Substitutions in a nanobody against RimM

Our target is the PRC barrel domain of RimM, a ribosome maturation factor, from Parvibaculum lavamentivorans. The site we are looking at combines several beta strands with neighboring loops, and the binder is a 118-residue nanobody.

Here is the target: EEGWYYADLIGLRAVGLDGRDYGRIAGVENFGAGDLLEIAPAEGGQTVLMGFTDENVPEVDIAGGRVVIDPPAGT

And here is the starting nanobody: EVQLVESGGGLVQPGGSLTLSCAASGSTSLILILAWYRQAPGKKRELVAGITDRGGTNYMDSVKGRFTISRDNAKNSVYLQMNSLRAEDTAVYYCAAVLRGPLMPMYWGQGTLVTVSS

Modelled complex:
């Protein structure tokens, strides 16, 4: 259960635990097996997705305009 | 590194049916998710239906009960059976694939036009 709306995430920066900029949140999509976080790189290019889980997304900071991500190794 | 080619679009009367097909090539063993999106003129592209490698599905509300997504992993293909078509279903329909990876890349087809008009 989430304490904020998915629409609130759109446009926020996706930032890794080490400070790496992954781009902007484009949305959250469910294709039939749970929610995936959609990230659009800042320079354009290929949209990427990752599981929208507490492990992969340790912090959501709406006021700070960012979503902290920890992408899974080798998934 | 997949290529996606849609087919099956065309002109159809309201209440009619149409089947869209999408064939994938390239690194197809990595495909986790296949999906259909659509974009009508002046509107945002929206997810119509998705299907996972384990058979889980999701549909946008307006197409539930009318559209069915299916996949044939042996042929690396995904299908969208569209029944009871309405004028508001008119759009360019795009096939999309999400591949396994550390960050799962998304690939798109070029689209196939579906026009629902009397």
């Amino acid at each position: 259960e989430e304490g904020w709306y998915y629409a609130d995430l759109i446009g926020l920066r996706a930032v890794g635990l080490d400070g790496r900029d992954y781009g902007r949140i484009a949305g959250v999509e469910n294709f039939g097996a749970g929610d995936l976080l959609e990230i659009a790189p800042a320079e354009g290019g290929q949209t990427v997705l990752m599981g929208f889980t507490d492990e992969n997304v340790p912090e959501v900071d709406i006021a700070g305009g960012r979503v902290v991500i920890d992408p899974p190794a080798g998934t | 590194e997949v290529q996606l080619v849609e087919s099956g679009g065309g002109l159809v009367q309201p209440g009619g049916s149409l089947t869209l097909s999408c064939a994938a090539s390239g690194s197809t063993s990595l495909i986790l998710i296949l999906a259909w999106y659509r974009q009508a003129p002046g509107k945002k592209r929206e997810l119509v239906a998705g299907i996972t490698d384990r058979g889980g599905t999701n549909y946008m509300d307006s197409v539930k009960g009318r559209f069915t997504i299916s996949r044939d992993n042996a042929k690396n293909s995904v299908y969208l059976q569209m029944n009871s078509l309405r004028a508001e279903d008119t759009a360019v329909y795009y096939c999309a694939a999400v591949l396994r990876g550390p960050l799962m890349p998304m690939y798109w087809g070029q689209g196939t036009l579906v026009t629902v008009s009397s």

Every structure and every change in binding you will meet is computed, not measured. Numbering runs sequentially along each chain, without an antibody scheme.

At the outset, binder residues I33, A35, Y37, L47 and N58 gather around target F31. The binder's CDR3 loop lies along target residues 46 to 50, making backbone hydrogen bonds through M104 and M106. Each variant is made from the best design so far, the incumbent, and compared with it.

1. We begin with T to H at position 57 and P to K at position 105. With these in place, the binder is predicted to bind less well. In CDR2, either residue at 57 only grazes target F31 and G32. In CDR3, lysine rests against target Q46 as proline did, and new hydrogen bonds appear elsewhere. The contacts don't explain the loss, and we keep the starting design.

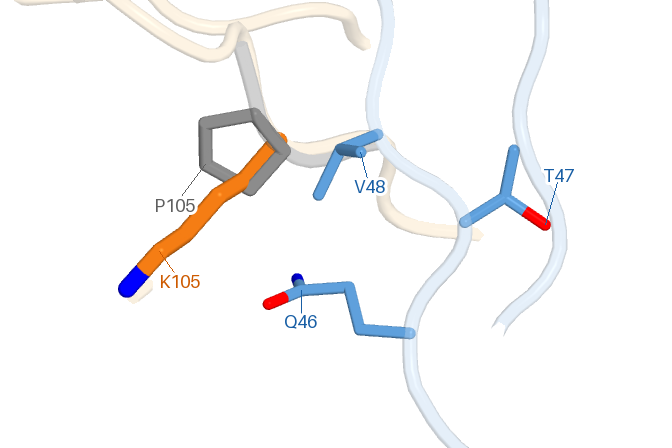
P to K at position 105 beside target Q46, T47 and V48, with the old side chain gray, the new one orange and the target blue. Throughout, dashed lines are the polar contacts of just the one model drawn; the discussion ignores those that don't recur across predictions.

2. Next come R to G at position 54 and V to I at position 98. Computationally, this binder compares favorably and becomes the incumbent. Position 54 in CDR2 has no lasting target contact either way. In CDR3, valine touched only target L49, while isoleucine also reaches F31, which binder M106 releases. The extra carbon may help bridge those hydrophobic side chains, although this pair cannot separate the two substitutions.

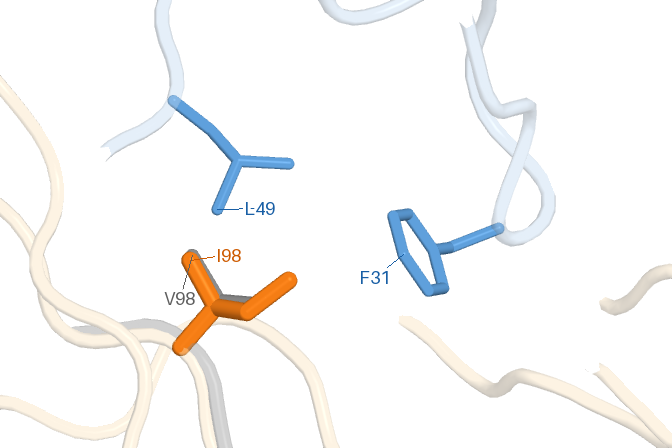
V to I at position 98, with target F31 and L49.

3. Now we assess I to L at position 98 with Y to Q at position 107. The binder is predicted to fall far below the incumbent. Leucine keeps target L49 but misses F31, and glutamine hardly reaches target Q46, where the tyrosine lay. The incumbent's backbone hydrogen bond from I51 to target F31 also goes. Thinner packing at either position could be responsible.

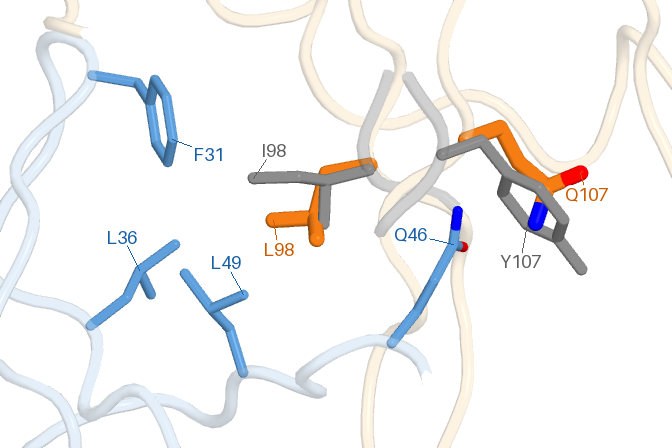
I to L at position 98 and Y to Q at position 107, with target F31, L36, Q46 and L49.

4. Take M to I at position 104, alone. For predicted binding, this is very harmful. Methionine lay against target L36, L49 and M50 while its backbone hydrogen-bonded to L49. With isoleucine, the binder cannot be placed reliably, so we can only infer that a shorter, branched side chain suits this patch poorly.

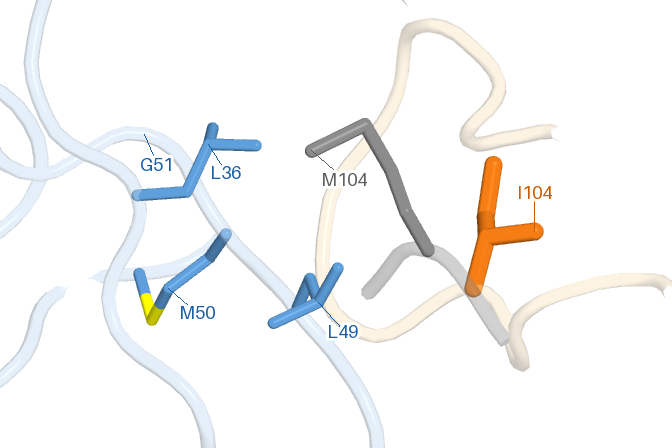
M to I at position 104, with target L36, L49, M50 and G51.

5. For G to V at position 56 with N to H at position 58, binding is expected to deteriorate sharply. Both sit in CDR2. Valine meets target G32, which glycine only brushed. Histidine keeps the hydrogen bond to the backbone of target N30 but loses the packing there, and binder Y37 and I51 let go of target F31. Added bulk may be displacing this target loop.

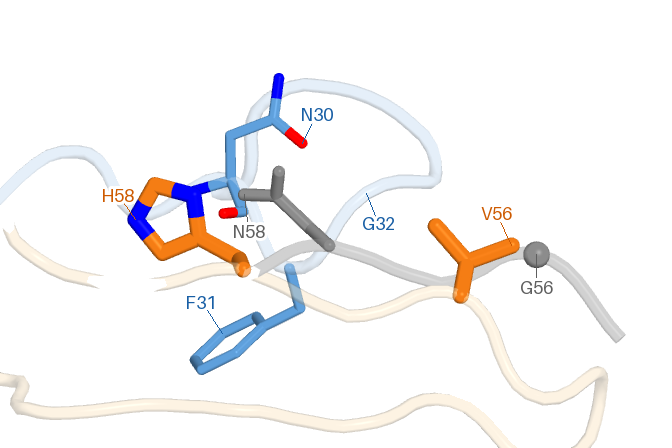
G to V at position 56 and N to H at position 58, with target N30, F31 and G32.

6. With G to S at position 56 and I to V at position 98, the modelled binder binds slightly less well. Serine settles against target G32, but valine gives up target F31 and holds only L49. Binder I51 also loses its hydrogen bond to target F31. A small cost for trimming position 98 is plausible, though serine may contribute.

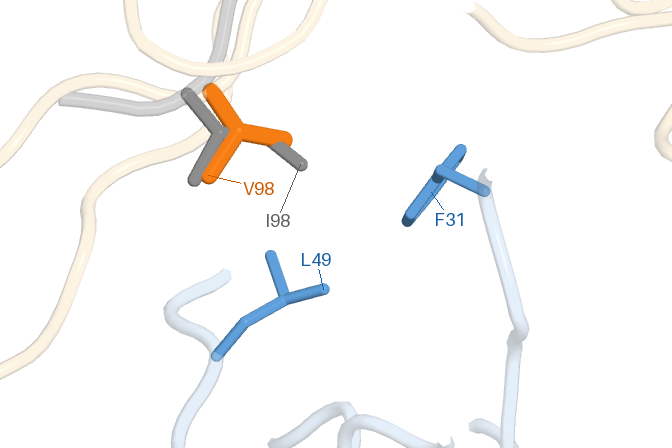
I to V at position 98, with target F31 and L49.

7. Here we have I to F at position 98 and M to N at position 104. Computationally, the binder compares very unfavorably with the incumbent. The old pair covered target F31, L36, L49 and M50, and the new pair yields no dependable binding arrangement. A ring might crowd that surface, or a short polar amide might cover it poorly.

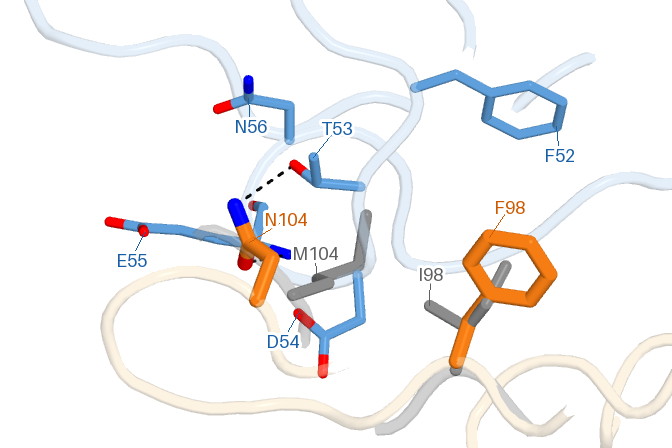
I to F at position 98 and M to N at position 104, with the old binder overlaid on the new pose near target F52, T53, D54, E55 and N56.

8. We turn to CDR1 and assess I to W at position 33. The prediction puts this binder far behind the incumbent. Isoleucine was among the side chains surrounding target F31, and with tryptophan the binder's placement becomes uncertain. The likely reading is that a large indole ring takes up room that F31 needs.

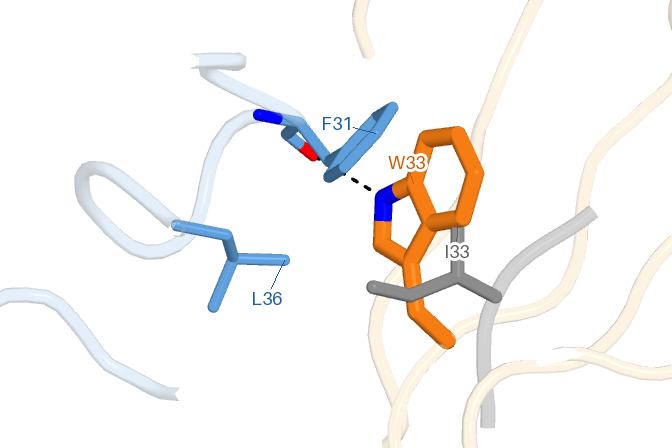
I to W at position 33, with target F31 and L36.

9. Consider M to L at position 104 with P to Q at position 105. For computed binding, the pair is very damaging. Leucine retains target L36 and L49, including the backbone bond, but misses M50. Glutamine only skims target Q46, where proline packed. Binder L103 also loses target M50, and binder M106 its hydrogen bond to target Q46, suggesting that this stretch of CDR3 loosens.

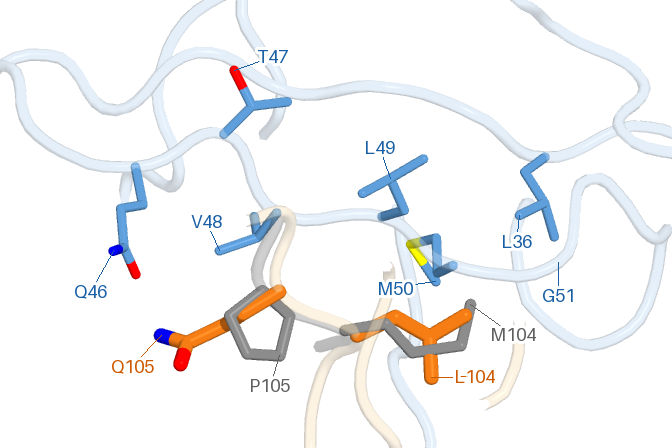
M to L at position 104 and P to Q at position 105, with target L36 and Q46 through G51.

10. For G to A at position 101, predicted binding improves slightly, and we carry the alanine forward. Neither residue holds a contact with the target, but next door, binder P102 now reaches target A73. Alanine allows fewer backbone shapes than glycine, so it may steady this part of CDR3.

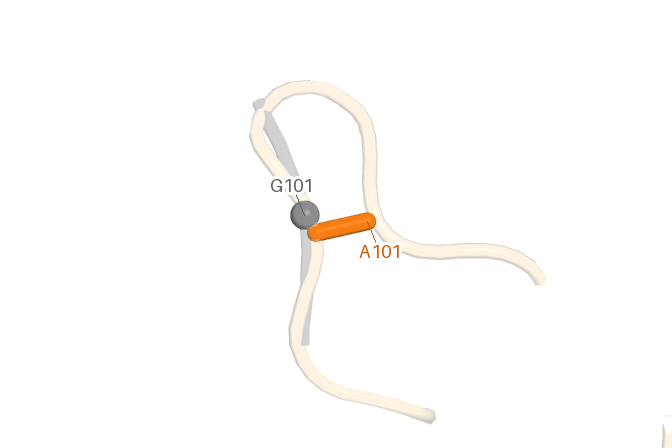
G to A at position 101, with no target residue near enough to draw.

11. With I to V at position 98 as the only substitution, the binder is expected to bind slightly worse. The shorter side chain keeps target L49 and loses F31, while binder L47 slips off target E29. With position 98 isolated, we can infer a modest benefit from isoleucine's extra reach.

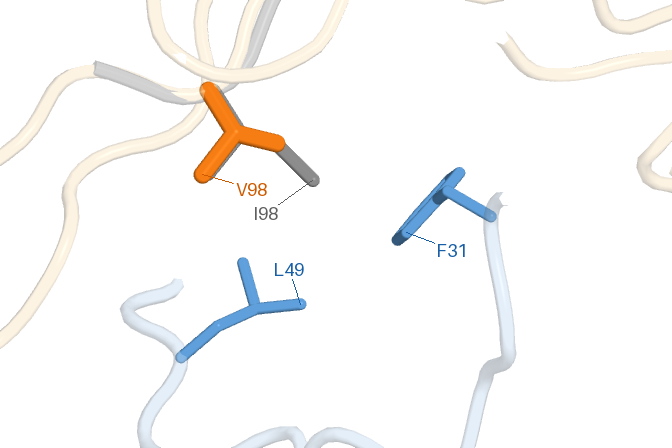
I to V at position 98, beside target F31 and L49.

12. Now take G to A at position 56. Computationally, this binder is comparable to the incumbent, so glycine stays. The new methyl group rests on target G32, while binder T52 loses its contact with that same residue. One small contact seems simply to replace another.

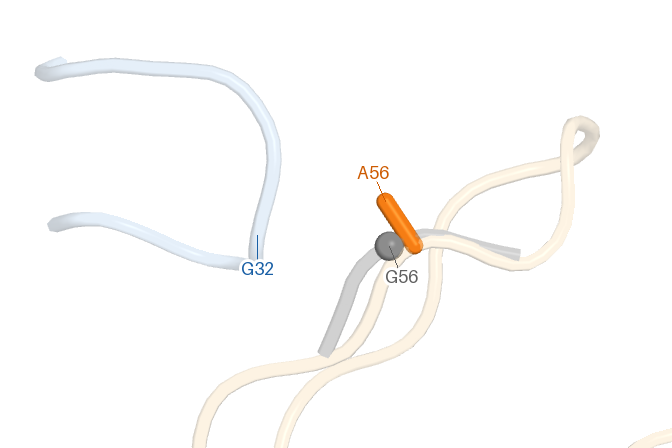
G to A at position 56, with target G32.

13. Next we assess M to F at position 104. The modelled binder badly underperforms the incumbent. Phenylalanine preserves the packing on target L36 and L49 and the backbone bond, but like leucine it misses M50. Binder P102 also leaves target A73. Being hydrophobic is apparently not enough here, and methionine's flexible, unbranched chain may be what fits.

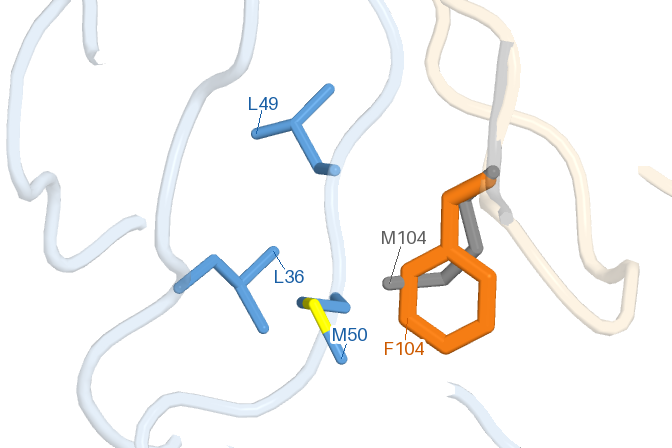
M to F at position 104, with target L36, L49 and M50.

14. M to L at position 104 and P to Q at position 105 return, now alongside binder A101. For predicted binding, they are again very harmful. The old residues covered target L36, Q46, L49 and M50. This time no trustworthy placement emerges, so we have no new contacts to read, but the alanine evidently does not rescue the pair.

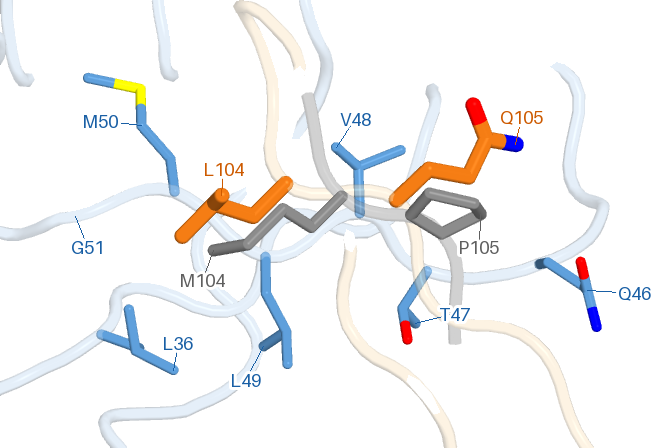
M to L at position 104 and P to Q at position 105, beside target L36 and Q46 through G51.

15. For L to S at position 30 with M to L at position 106, binding is expected to improve slightly, and both enter the incumbent. Position 30 in CDR1 makes no persistent target contact either way. At 106, leucine keeps the backbone's hydrogen bonds to target Q46 and T47, and trades packing on F31 and L49 for T47. That may seat CDR3 better, but neither substitution can take the credit alone.

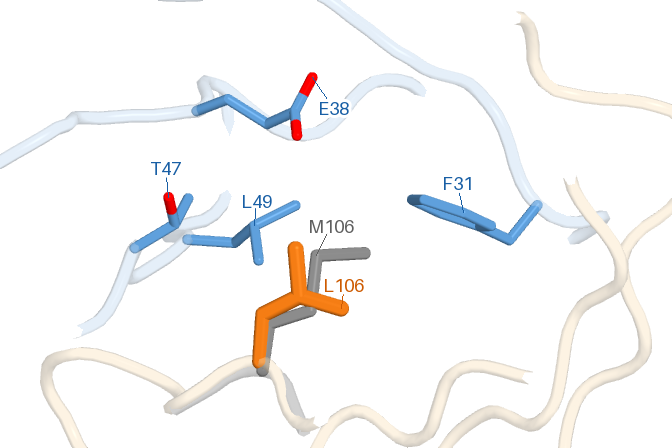
M to L at position 106, with target F31, E38, T47 and L49.

16. With L to H at position 106, the binder is predicted to bind far worse. Histidine keeps the backbone bond to target T47, but its packing shifts from T47 to L49, and the bond to Q46 disappears. Binder L47 also loses target E29. A rigid, polar ring may sit awkwardly here and pull the backbone out of line.

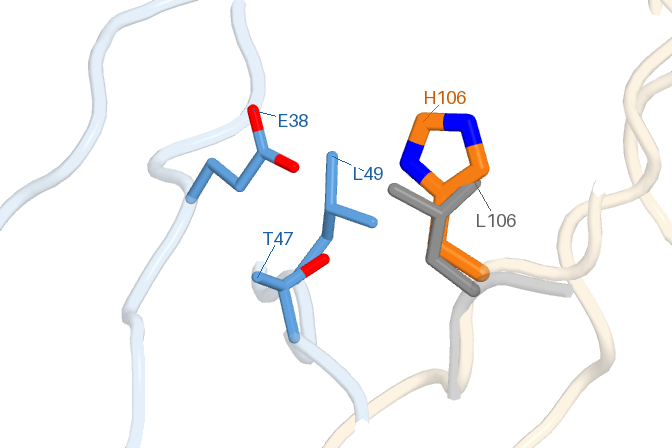
L to H at position 106, with target E38, T47 and L49.

17. Back in CDR2, we have G to Y at position 56. Computationally, it binds much like the incumbent, which we keep. Tyrosine spreads over target G32 and A33, and binder Y37 gains a hydrogen bond to target E38. Meanwhile, binder I51 and T52 lose their holds on target F31 and G32. There seems to be room for a ring, with gains and losses cancelling.

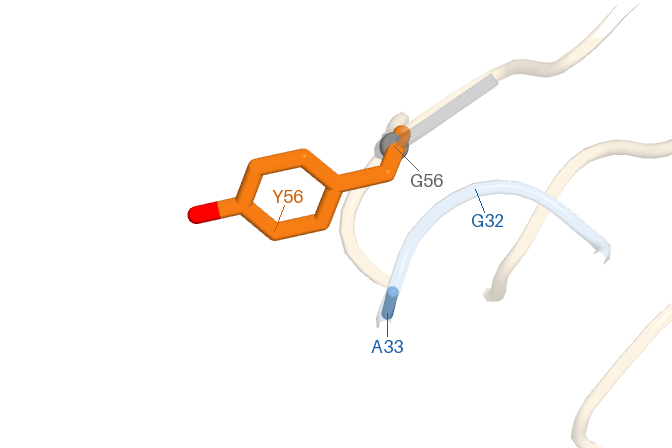
G to Y at position 56, with target G32 and A33.

18. We assess I to V at position 98 again, now with binder S30 and L106 present. It is predicted to perform like the incumbent, and isoleucine stays. Valine again keeps target L49 and loses F31, and binder I51 loses its backbone bond. The contacts don't explain why this now costs nothing apparent, but isoleucine's advantage looks small and dependent on its surroundings.

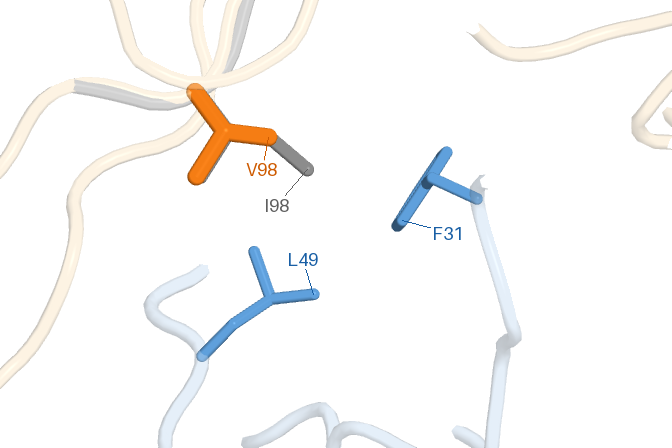
I to V at position 98, near target F31 and L49.

19. Consider G to F at position 56 with N to Q at position 58. For modelled binding, this is a large setback. Phenylalanine covers target G32 and A33, as tyrosine did. The longer glutamine still touches target N30 and F31 but loses the hydrogen bond to the N30 backbone, and binder Y37 and I51 release target F31. Since tyrosine was tolerated at 56, suspicion falls on 58, though it is never changed alone.

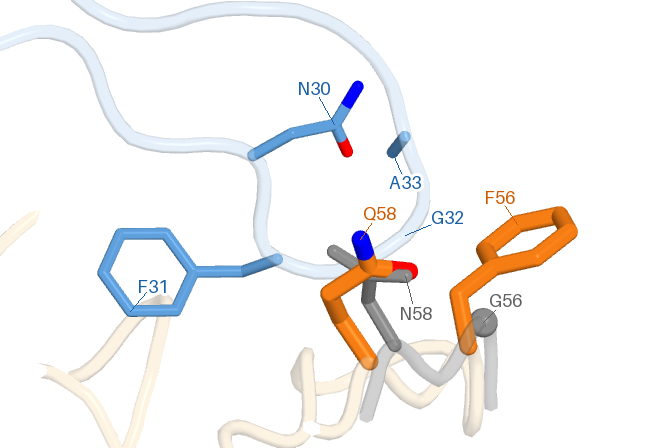
G to F at position 56 and N to Q at position 58, with target N30, F31, G32 and A33.

The best design overall is therefore variant 15. It carries L to S at position 30, R to G at position 54, V to I at position 98, G to A at position 101 and M to L at position 106. It is predicted to bind far better than the starting nanobody, with moderate confidence in the modelled interface.

Here is its sequence: EVQLVESGGGLVQPGGSLTLSCAASGSTSSILILAWYRQAPGKKRELVAGITDGGGTNYMDSVKGRFTISRDNAKNSVYLQMNSLRAEDTAVYYCAAILRAPLMPLYWGQGTLVTVSS

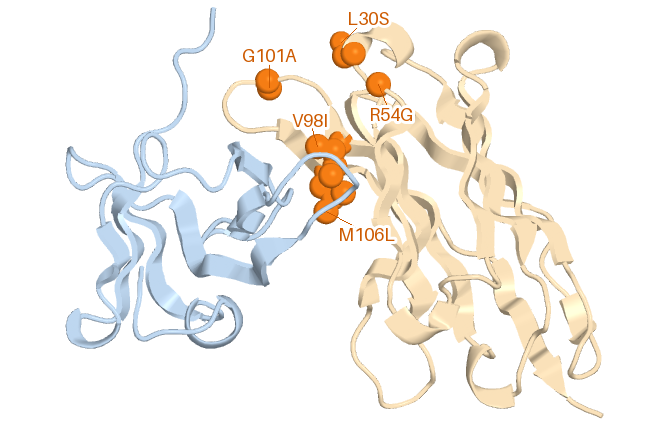
The final complex, with the target pale blue, the binder pale orange and the side chains that differ from the start as orange spheres.

So what does this target want? Around target F31, the predictions favor a close-fitting, largely hydrophobic cradle of binder I33, A35, Y37, L47 and I98, with valine nearly as good at 98. They also appear to favor asparagine at binder position 58, hydrogen-bonded to the backbone of target N30.

Along target residues 46 to 50, they favor a CDR3 that keeps its backbone hydrogen bonds. That goes with methionine at 104, reaching target L36, L49 and M50, and a nonpolar leucine or methionine at 106. Binder L103, never varied, covers target Y22, V48, M50 and P71, while binder P105 and Y107 rest on target Q46. Alanine is slightly preferred to glycine at 101, and position 56 accepts alanine or tyrosine without benefit.

The predictions argue against tryptophan at 33, isoleucine or phenylalanine at 104, and histidine at 106. With less certainty, because the substitutions came in pairs, they also discourage leucine or phenylalanine at 98, leucine or asparagine at 104, and replacing binder N58, P105 or Y107.